# Nanobody mutations at the interface with a SEL1-like repeat protein

The target was a SEL1-like repeat protein from Escherichia.

Target sequence: MFYYEGLGGITVNKYKAIELLRKSATHGDPVAQHNLALIYSVGTKELPLDNKKAYAWFSAAYAHGLDKSVQYKLKMENRLTPEEFEKARILSKEYIEKYKN

Starting nanobody (both chains numbered sequentially): QVQLVESGGGLVQAGGSLRLSCAASGSISSIDVVGWYRQAPGKQRDFLAVISSRLTTYYADSVKGRFTISRDNAKNTAYLQMNSLKVEDTAVYYCAADFVDTLGQFYWGQGTQVTVSS

Predicted starting complex, target first:
């Protein structure tokens, strides 16, 4: 017996949780930036995997004072092709400047 | 279970050098990213250096030029060469690493003491 209504409801609730995390990350909270990057690095139904965005958010977290984020940033770099890395590097510069507090 | 074991710590005079090792054991999976950290009494744990499997490195400004991180993938081991040591480098040194087939989990060693005397 399966309650697929819960899938839709679970998806909506997780979507709202991710949006709150995004709000905190865009206000410059390095812990929120790191946690948002973690979600992008694994992927969920609500926030599909995006290694370039994961790299950029880990880079922002590191630049904004969360030193542990540098190891995660390098893990994402290892997943990127040279073309993807160039795009991720540009995105990371944008995130660092735009979402600082 | 996976264990990271630091070695190479000890007592050294200021201006001297030490080489720390971080060996992964209990796993056949390769180290993906490995970093070195230190913690002096009463202080927060400080980042020092990190190296990826692609040999990309980052260094904290406080150690850039004096410390060099490297790795030997065949031995599943990372190293921290510390030159021109200062009394302020006295701390417990930790390595932290993840492995190619793990997702976002970093393992920490138990630390090795480095003491720099004047």
């Amino acid at each position: 017996m399966f309650y697929y209504e819960g899938l839709g409801g679970i998806t909506v609730n997780k979507y709202k949780a991710i949006e709150l995390l995004r709000k905190s990350a865009t206000h410059g909270d390095p812990v929120a930036q790191h946690n948002l990057a973690l979600i992008y690095s694994v992927g969920t139904k609500e926030l599909p995997l995006d290694n370039k965005k994961a790299y950029a958010w880990f880079s922002a977290a590191y630049a904004h004072g969360l030193d542990k984020s540098v190891q995660y940033k390098l893990k994402m770099e290892n997943r990127l092709t040279p073309e993807e890395f160039e795009k991720a590097r540009i995105l990371s510069k944008e995130y660092i400047e735009k979402y600082k507090n | 279970q996976v264990q990271l074991v630091e070695s190479g710590g000890g007592l050294v005079q200021a201006g001297g050098s030490l080489r720390l090792s971080c060996a992964a054991s209990g796993s056949i999976s390769s180290i993906d990213v490995v970093g070195w950290y230190r913690q002096a009494p009463g202080k927060q744990r400080d980042f020092l250096a990190v190296i990826s499997s692609r040999l990309t490195t980052y260094y904290a400004d406080s150690v850039k030029g004096r410390f060099t991180i490297s790795r030997d993938n065949a031995k599943n081991t990372a190293y921290l060469q510390m030159n021109s040591l200062k009394v302020e480098d006295t701390a417990v040194y930790y390595c932290a690493a993840d492995f190619v087939d793990t997702l976002g989990q970093f393992y920490w060693g138990q630390g090795t003491q480095v003491t720099v005397s004047s």

All structures, and all verdicts on whether binding rose, fell or held, were computed rather than measured.

## The binder's CDR2

Y58E was predicted to be harmless. The binder's Tyr58 had rested against target Val70, Lys73 and Leu74 and hydrogen-bonded to Lys73. Glutamate kept the Val70 contact and formed a salt bridge with Lys73, which may have offset the lost ring packing. The starting design remained the baseline.

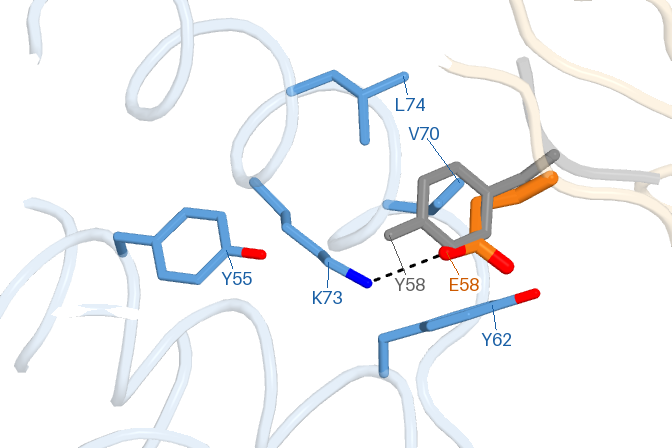
Y58E near target Val70, Lys73 and Leu74, with the old side chain in gray, the new one in orange and target residues in blue. Throughout, dashed lines are the polar contacts of just the one model drawn; only those that persist from model to model count as bonds in the text.

T56R/Y58E was predicted to improve binding and became the baseline. Thr56 had touched target Leu74 and hydrogen-bonded to Glu77, whereas arginine lay against Glu77 and formed a salt bridge with it. Glu58 again paired with target Lys73. Since Y58E alone had been neutral, the gain probably came from Arg56, alone or in concert with Glu58.

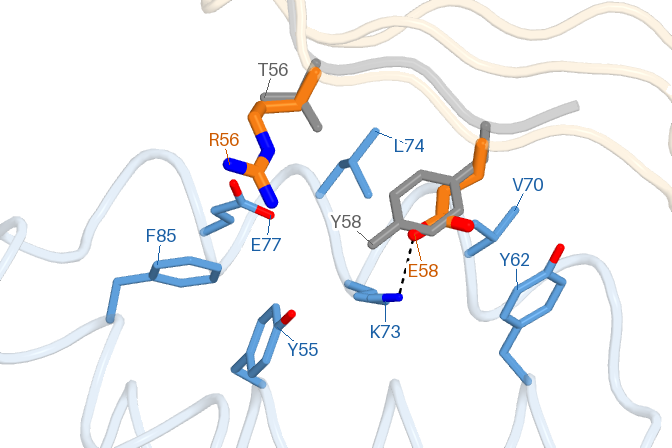
T56R/Y58E with target Val70, Lys73, Leu74, Glu77 and Phe85.

The I51F variant was expected to reduce affinity and was dropped. Neither isoleucine nor phenylalanine held a lasting contact with the target, so the interface did not explain the loss. The ring may have fitted poorly within the nanobody itself.

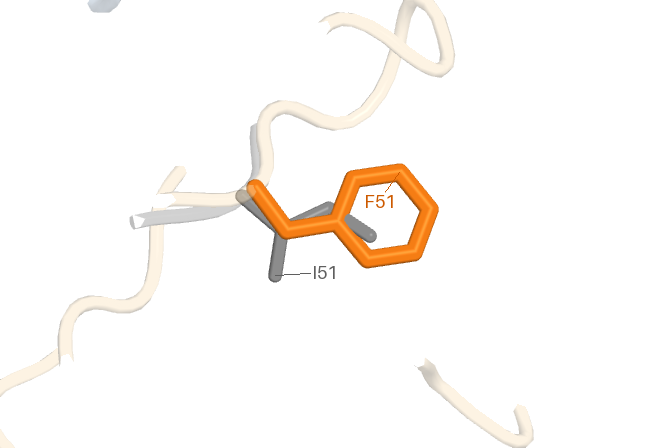
I51F, with no target residue close enough to be drawn.

## The loops along target residues 71 to 80

V33Y/F106K was predicted to be very harmful and was rejected. In the baseline, Val33 of CDR1 sat against target Gln71, Leu74 and Lys75, and Phe106 of CDR3 against Gln71 and Tyr72. The variant could not be placed reliably on the target. Either tyrosine's bulk or the exchange of a ring for a charge could have been responsible.

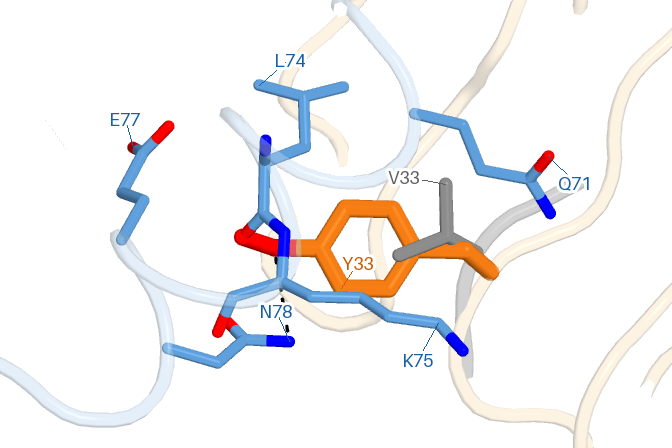
V33Y with target Gln71, Leu74, Lys75 and Asn78.

G104F was expected to enhance affinity and joined the baseline. Gly104 in CDR3 had offered only a backbone hydrogen bond to target Tyr72. Phenylalanine instead nestled among target Leu38, Ser41, Phe58, Tyr72, Lys75 and Met76, and the binder's Asp32 also gained packing against Lys75. Covering this largely hydrophobic patch, which glycine had no side chain to reach, was the likely benefit.

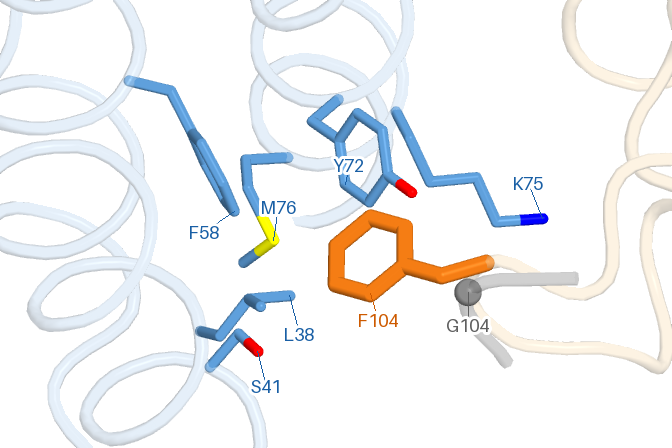
G104F among target Leu38, Ser41, Phe58, Tyr72, Lys75 and Met76.

With R54Q, the nanobody was predicted to bind worse, so arginine stayed. Arg54 in CDR2 had lain against target Asn78 and hydrogen-bonded to the backbone of Glu77, Asn78 and Leu80, where a helix gives way to a loop. Glutamine only grazed Asn78. Helix ends expose carbonyl oxygens, which plausibly suited the long, positively charged arginine better.

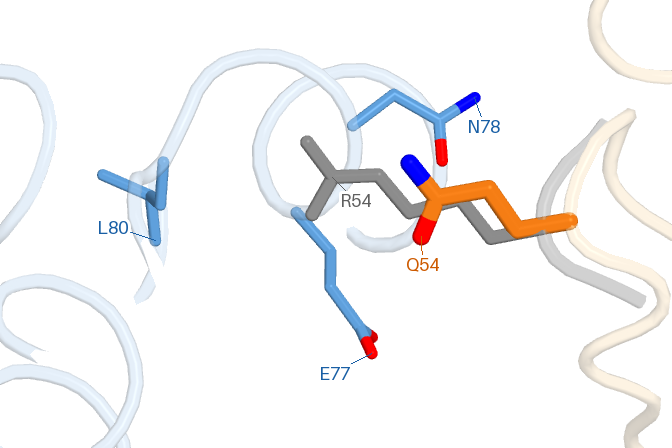
R54Q beside target Glu77, Asn78 and Leu80.

T102S was predicted to leave binding unchanged and was not adopted. Both residues hydrogen-bonded to target Lys75 through the CDR3 backbone, so threonine's extra methyl group appeared to matter little.

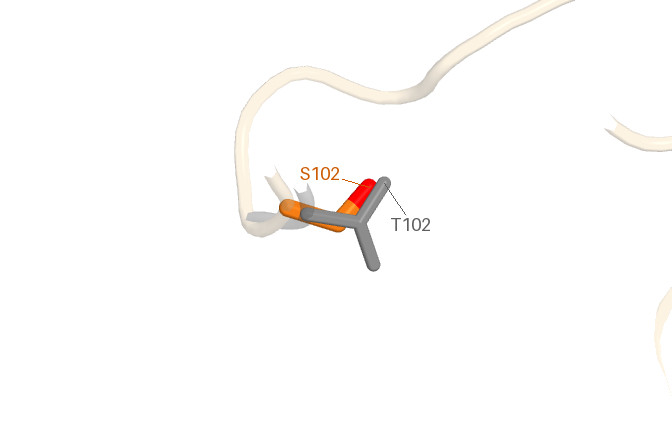
T102S, with no target residue near enough to appear.

G35Q was predicted to diminish binding sharply and was discarded. Gly35 in CDR1 had scarcely reached target Gln71, while glutamine packed and hydrogen-bonded there. However, the binder's Tyr37 lost its hydrogen bond and packing with Gln71, and Val50 lost contact with it too. The new side chain may have crowded a tight space, and its own bond evidently did not compensate.

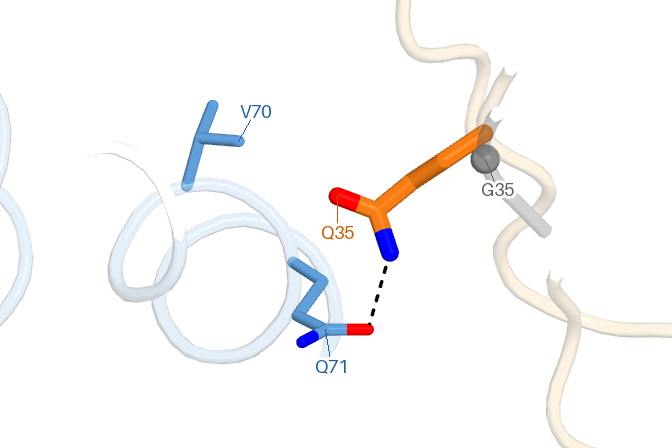
G35Q next to target Val70 and Gln71.

Y59L/D98N was predicted to impair binding, leaving the baseline as it was. Tyr59 in CDR2 had only brushed target Tyr62, and leucine made no persistent contact. Asp98 in CDR3 had packed against target Lys75 and formed a salt bridge with it, whereas neutral asparagine hardly touched it. The lost charge pair was the likelier cause, although neither mutation was tested alone.

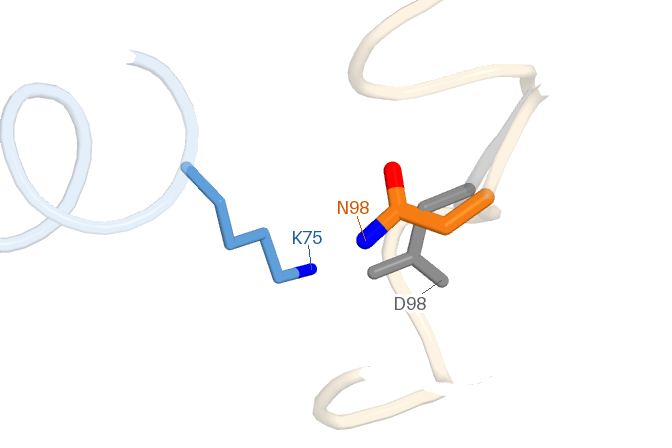
D98N beside target Lys75.

## CDR3 against target Gln71 and Tyr72

F106L was expected to reduce affinity and was set aside. Leucine retained phenylalanine's contact with target Gln71 but not with Tyr72. Elsewhere, the binder's Val33 gained a backbone hydrogen bond to Gln71, but Asp32 lost its packing on Lys75, Thr102 its bond to Lys75, and Arg54 its bond to the Glu77 backbone. These scattered changes suggested a small shift of the whole binder.

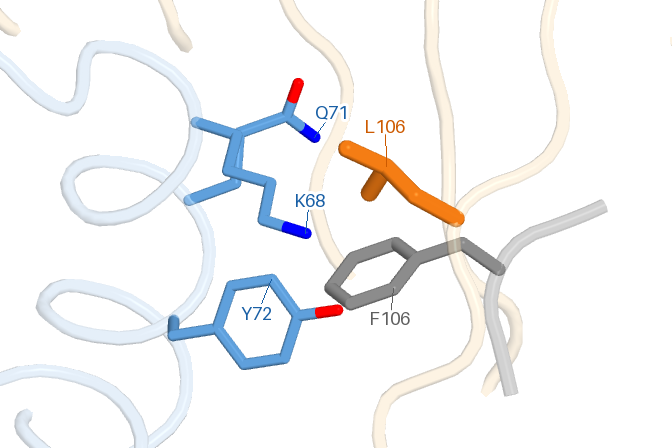
F106L with target Lys68, Gln71 and Tyr72.

F106I was predicted to be harmless, and the baseline kept phenylalanine. Isoleucine gave up target Gln71 but held Tyr72, the reverse of leucine, without disturbing other contacts. An aromatic ring therefore seemed dispensable here, and contact with Tyr72 appeared to be the more valuable one.

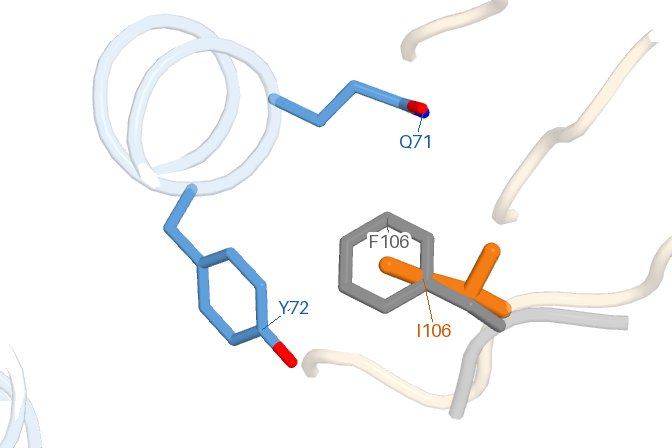
F106I against target Gln71 and Tyr72.

## The target surface from Leu74 to Asn78

The S53N/V100A variant was predicted to bind worse and was not kept. Asparagine in CDR2 hydrogen-bonded to target Asn78 as serine had, and alanine in CDR3, like valine, only skimmed Lys75. The contacts did not account for the decline or show which mutation caused it.

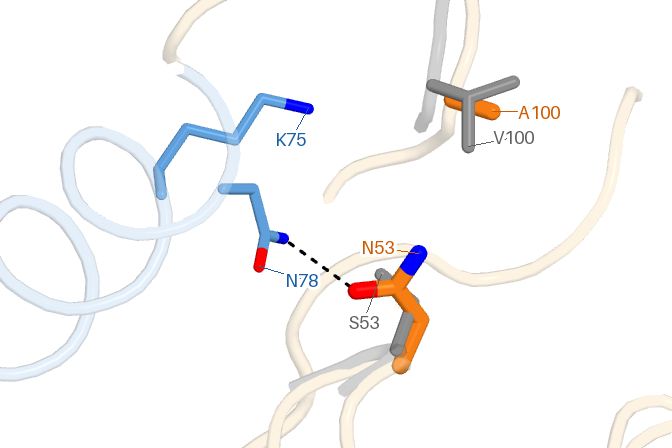
S53N/V100A near target Lys75 and Asn78.

V33T/R54D was predicted to impair binding severely and was rejected. No dependable bound arrangement emerged. Threonine put a hydroxyl where valine had met target Gln71, Leu74 and Lys75, while aspartate brought a negative charge toward the backbone carbonyls that Arg54 had engaged. The charge reversal was a plausible contributor given the R54Q result, but the two effects could not be separated.

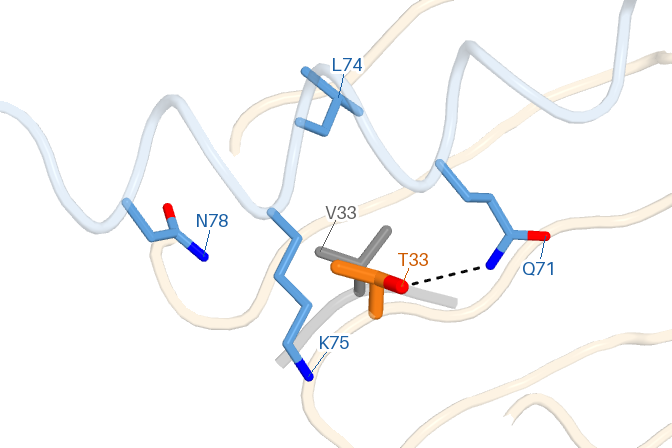
V33T with target Gln71, Leu74, Lys75 and Asn78.

R56G was expected to reduce affinity greatly, and Arg56 was retained. Glycine lost both the packing and the salt bridge with target Glu77, leaving a marginal contact with Leu74. The backbone hydrogen bond from the binder's Ala96 to target Gln71 also disappeared. The result supported the value of the Glu77 pairing, though added loop flexibility may have contributed.

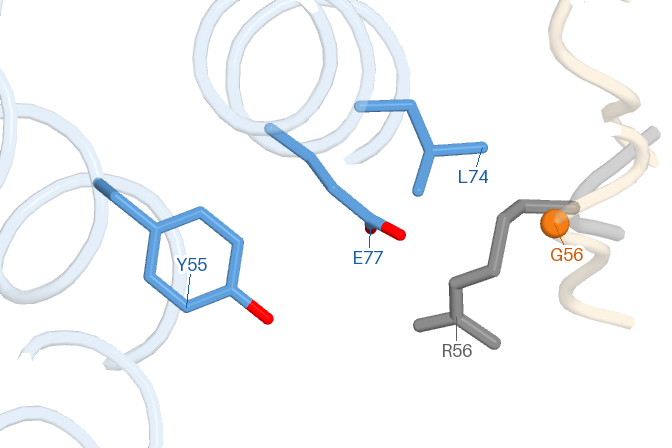
R56G with target Tyr55, Leu74 and Glu77.

S52G was predicted to be harmful and was dropped. Ser52 in CDR2 had rested on target Leu74, which glycine hardly reached. The binder's Arg54 gained packing against Glu77, and Arg56 against Leu74 and Phe85, but apparently not enough to compensate. Serine may have helped both by covering Leu74 and by steadying the loop.

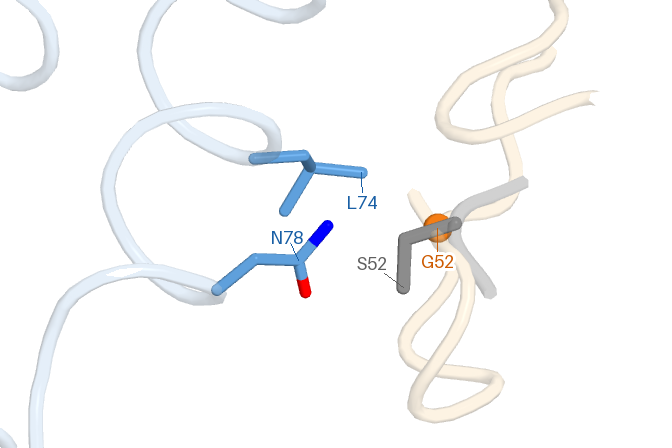
S52G beside target Leu74 and Asn78.

## The region around target Gln71

A96Y was predicted to boost binding and was carried into the baseline. Ala96 in CDR3 had bonded to target Gln71 through its backbone, whereas tyrosine both hydrogen-bonded to Gln71 and packed against it. The binder's Tyr37 and Val50 lost their Gln71 contacts, just as with G35Q, so that loss alone could not explain the earlier result. A ring at position 96 presumably fitted the space better than glutamine at 35.

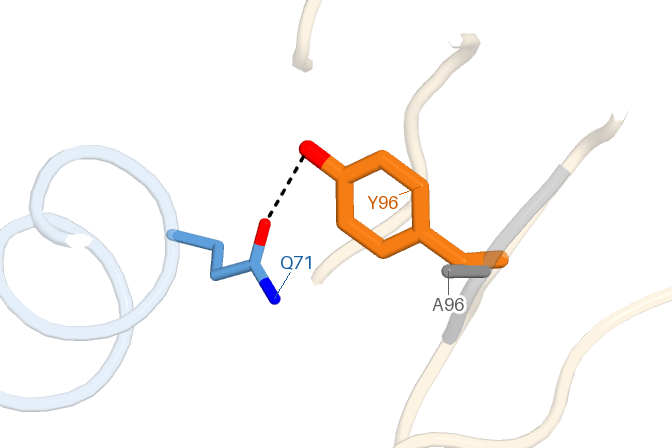
A96Y against target Gln71.

V33M/Y96W was predicted to bind far worse and was not adopted. Methionine touched the same target residues as valine, while tryptophan packed on Gln71 without tyrosine's hydrogen bond. The binder's Tyr37 regained its bond to Gln71 and Glu58 reached Leu74, but Ser52 left Leu74 and Arg54 lost its bonds to the Glu77 and Leu80 backbone. The added bulk may have displaced CDR2, though neither mutation could be singled out.

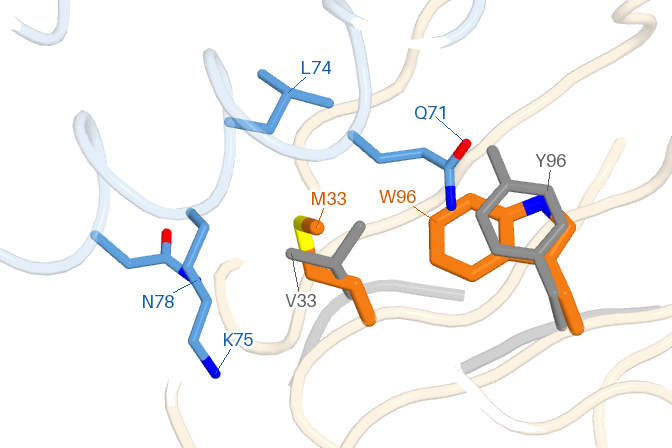
V33M/Y96W with target Gln71, Leu74, Lys75 and Asn78.

## The overall interface

The best design carried T56R/Y58E/A96Y/G104F. It was predicted to bind far better than the starting nanobody, with a confidently modelled interface.

Final sequence: QVQLVESGGGLVQAGGSLRLSCAASGSISSIDVVGWYRQAPGKQRDFLAVISSRLRTEYADSVKGRFTISRDNAKNTAYLQMNSLKVEDTAVYYCYADFVDTLFQFYWGQGTQVTVSS

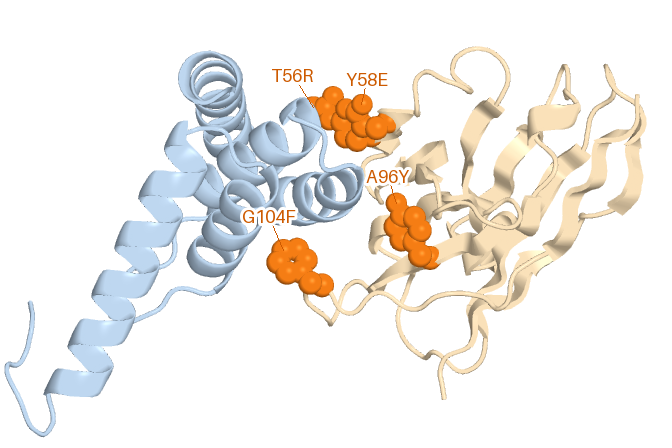
The final complex, with the target in pale blue, the binder in pale orange and the side chains that differ from the start as orange spheres.

The predictions favored a binder that followed the target helix from Val70 to Asn78 and filled the neighboring hydrophobic patch. Phenylalanine at binder position 104 covered that patch around target Leu38, Phe58, Tyr72 and Met76. Tyrosine at 96 supplied packing and a hydrogen bond to Gln71, and phenylalanine or isoleucine at 106 maintained contact with Tyr72. The binder's Val33, Phe47, Val50 and Ser52 completed the packing along the helix.

The preferred polar residues complemented the target: arginine at binder position 56 for Glu77, arginine at 54 for the backbone at the helix end, and aspartates at 32 and 98 for Lys75. Position 58 accepted tyrosine or glutamate opposite Lys73, and position 102 accepted threonine or serine.

The predictions argued against glycine at binder positions 52 or 56, glutamine at 35 or 54, phenylalanine at 51 and leucine at 106. Replacing Val33 or neutralizing Asp98 also looked risky, although those mutations were only examined alongside others.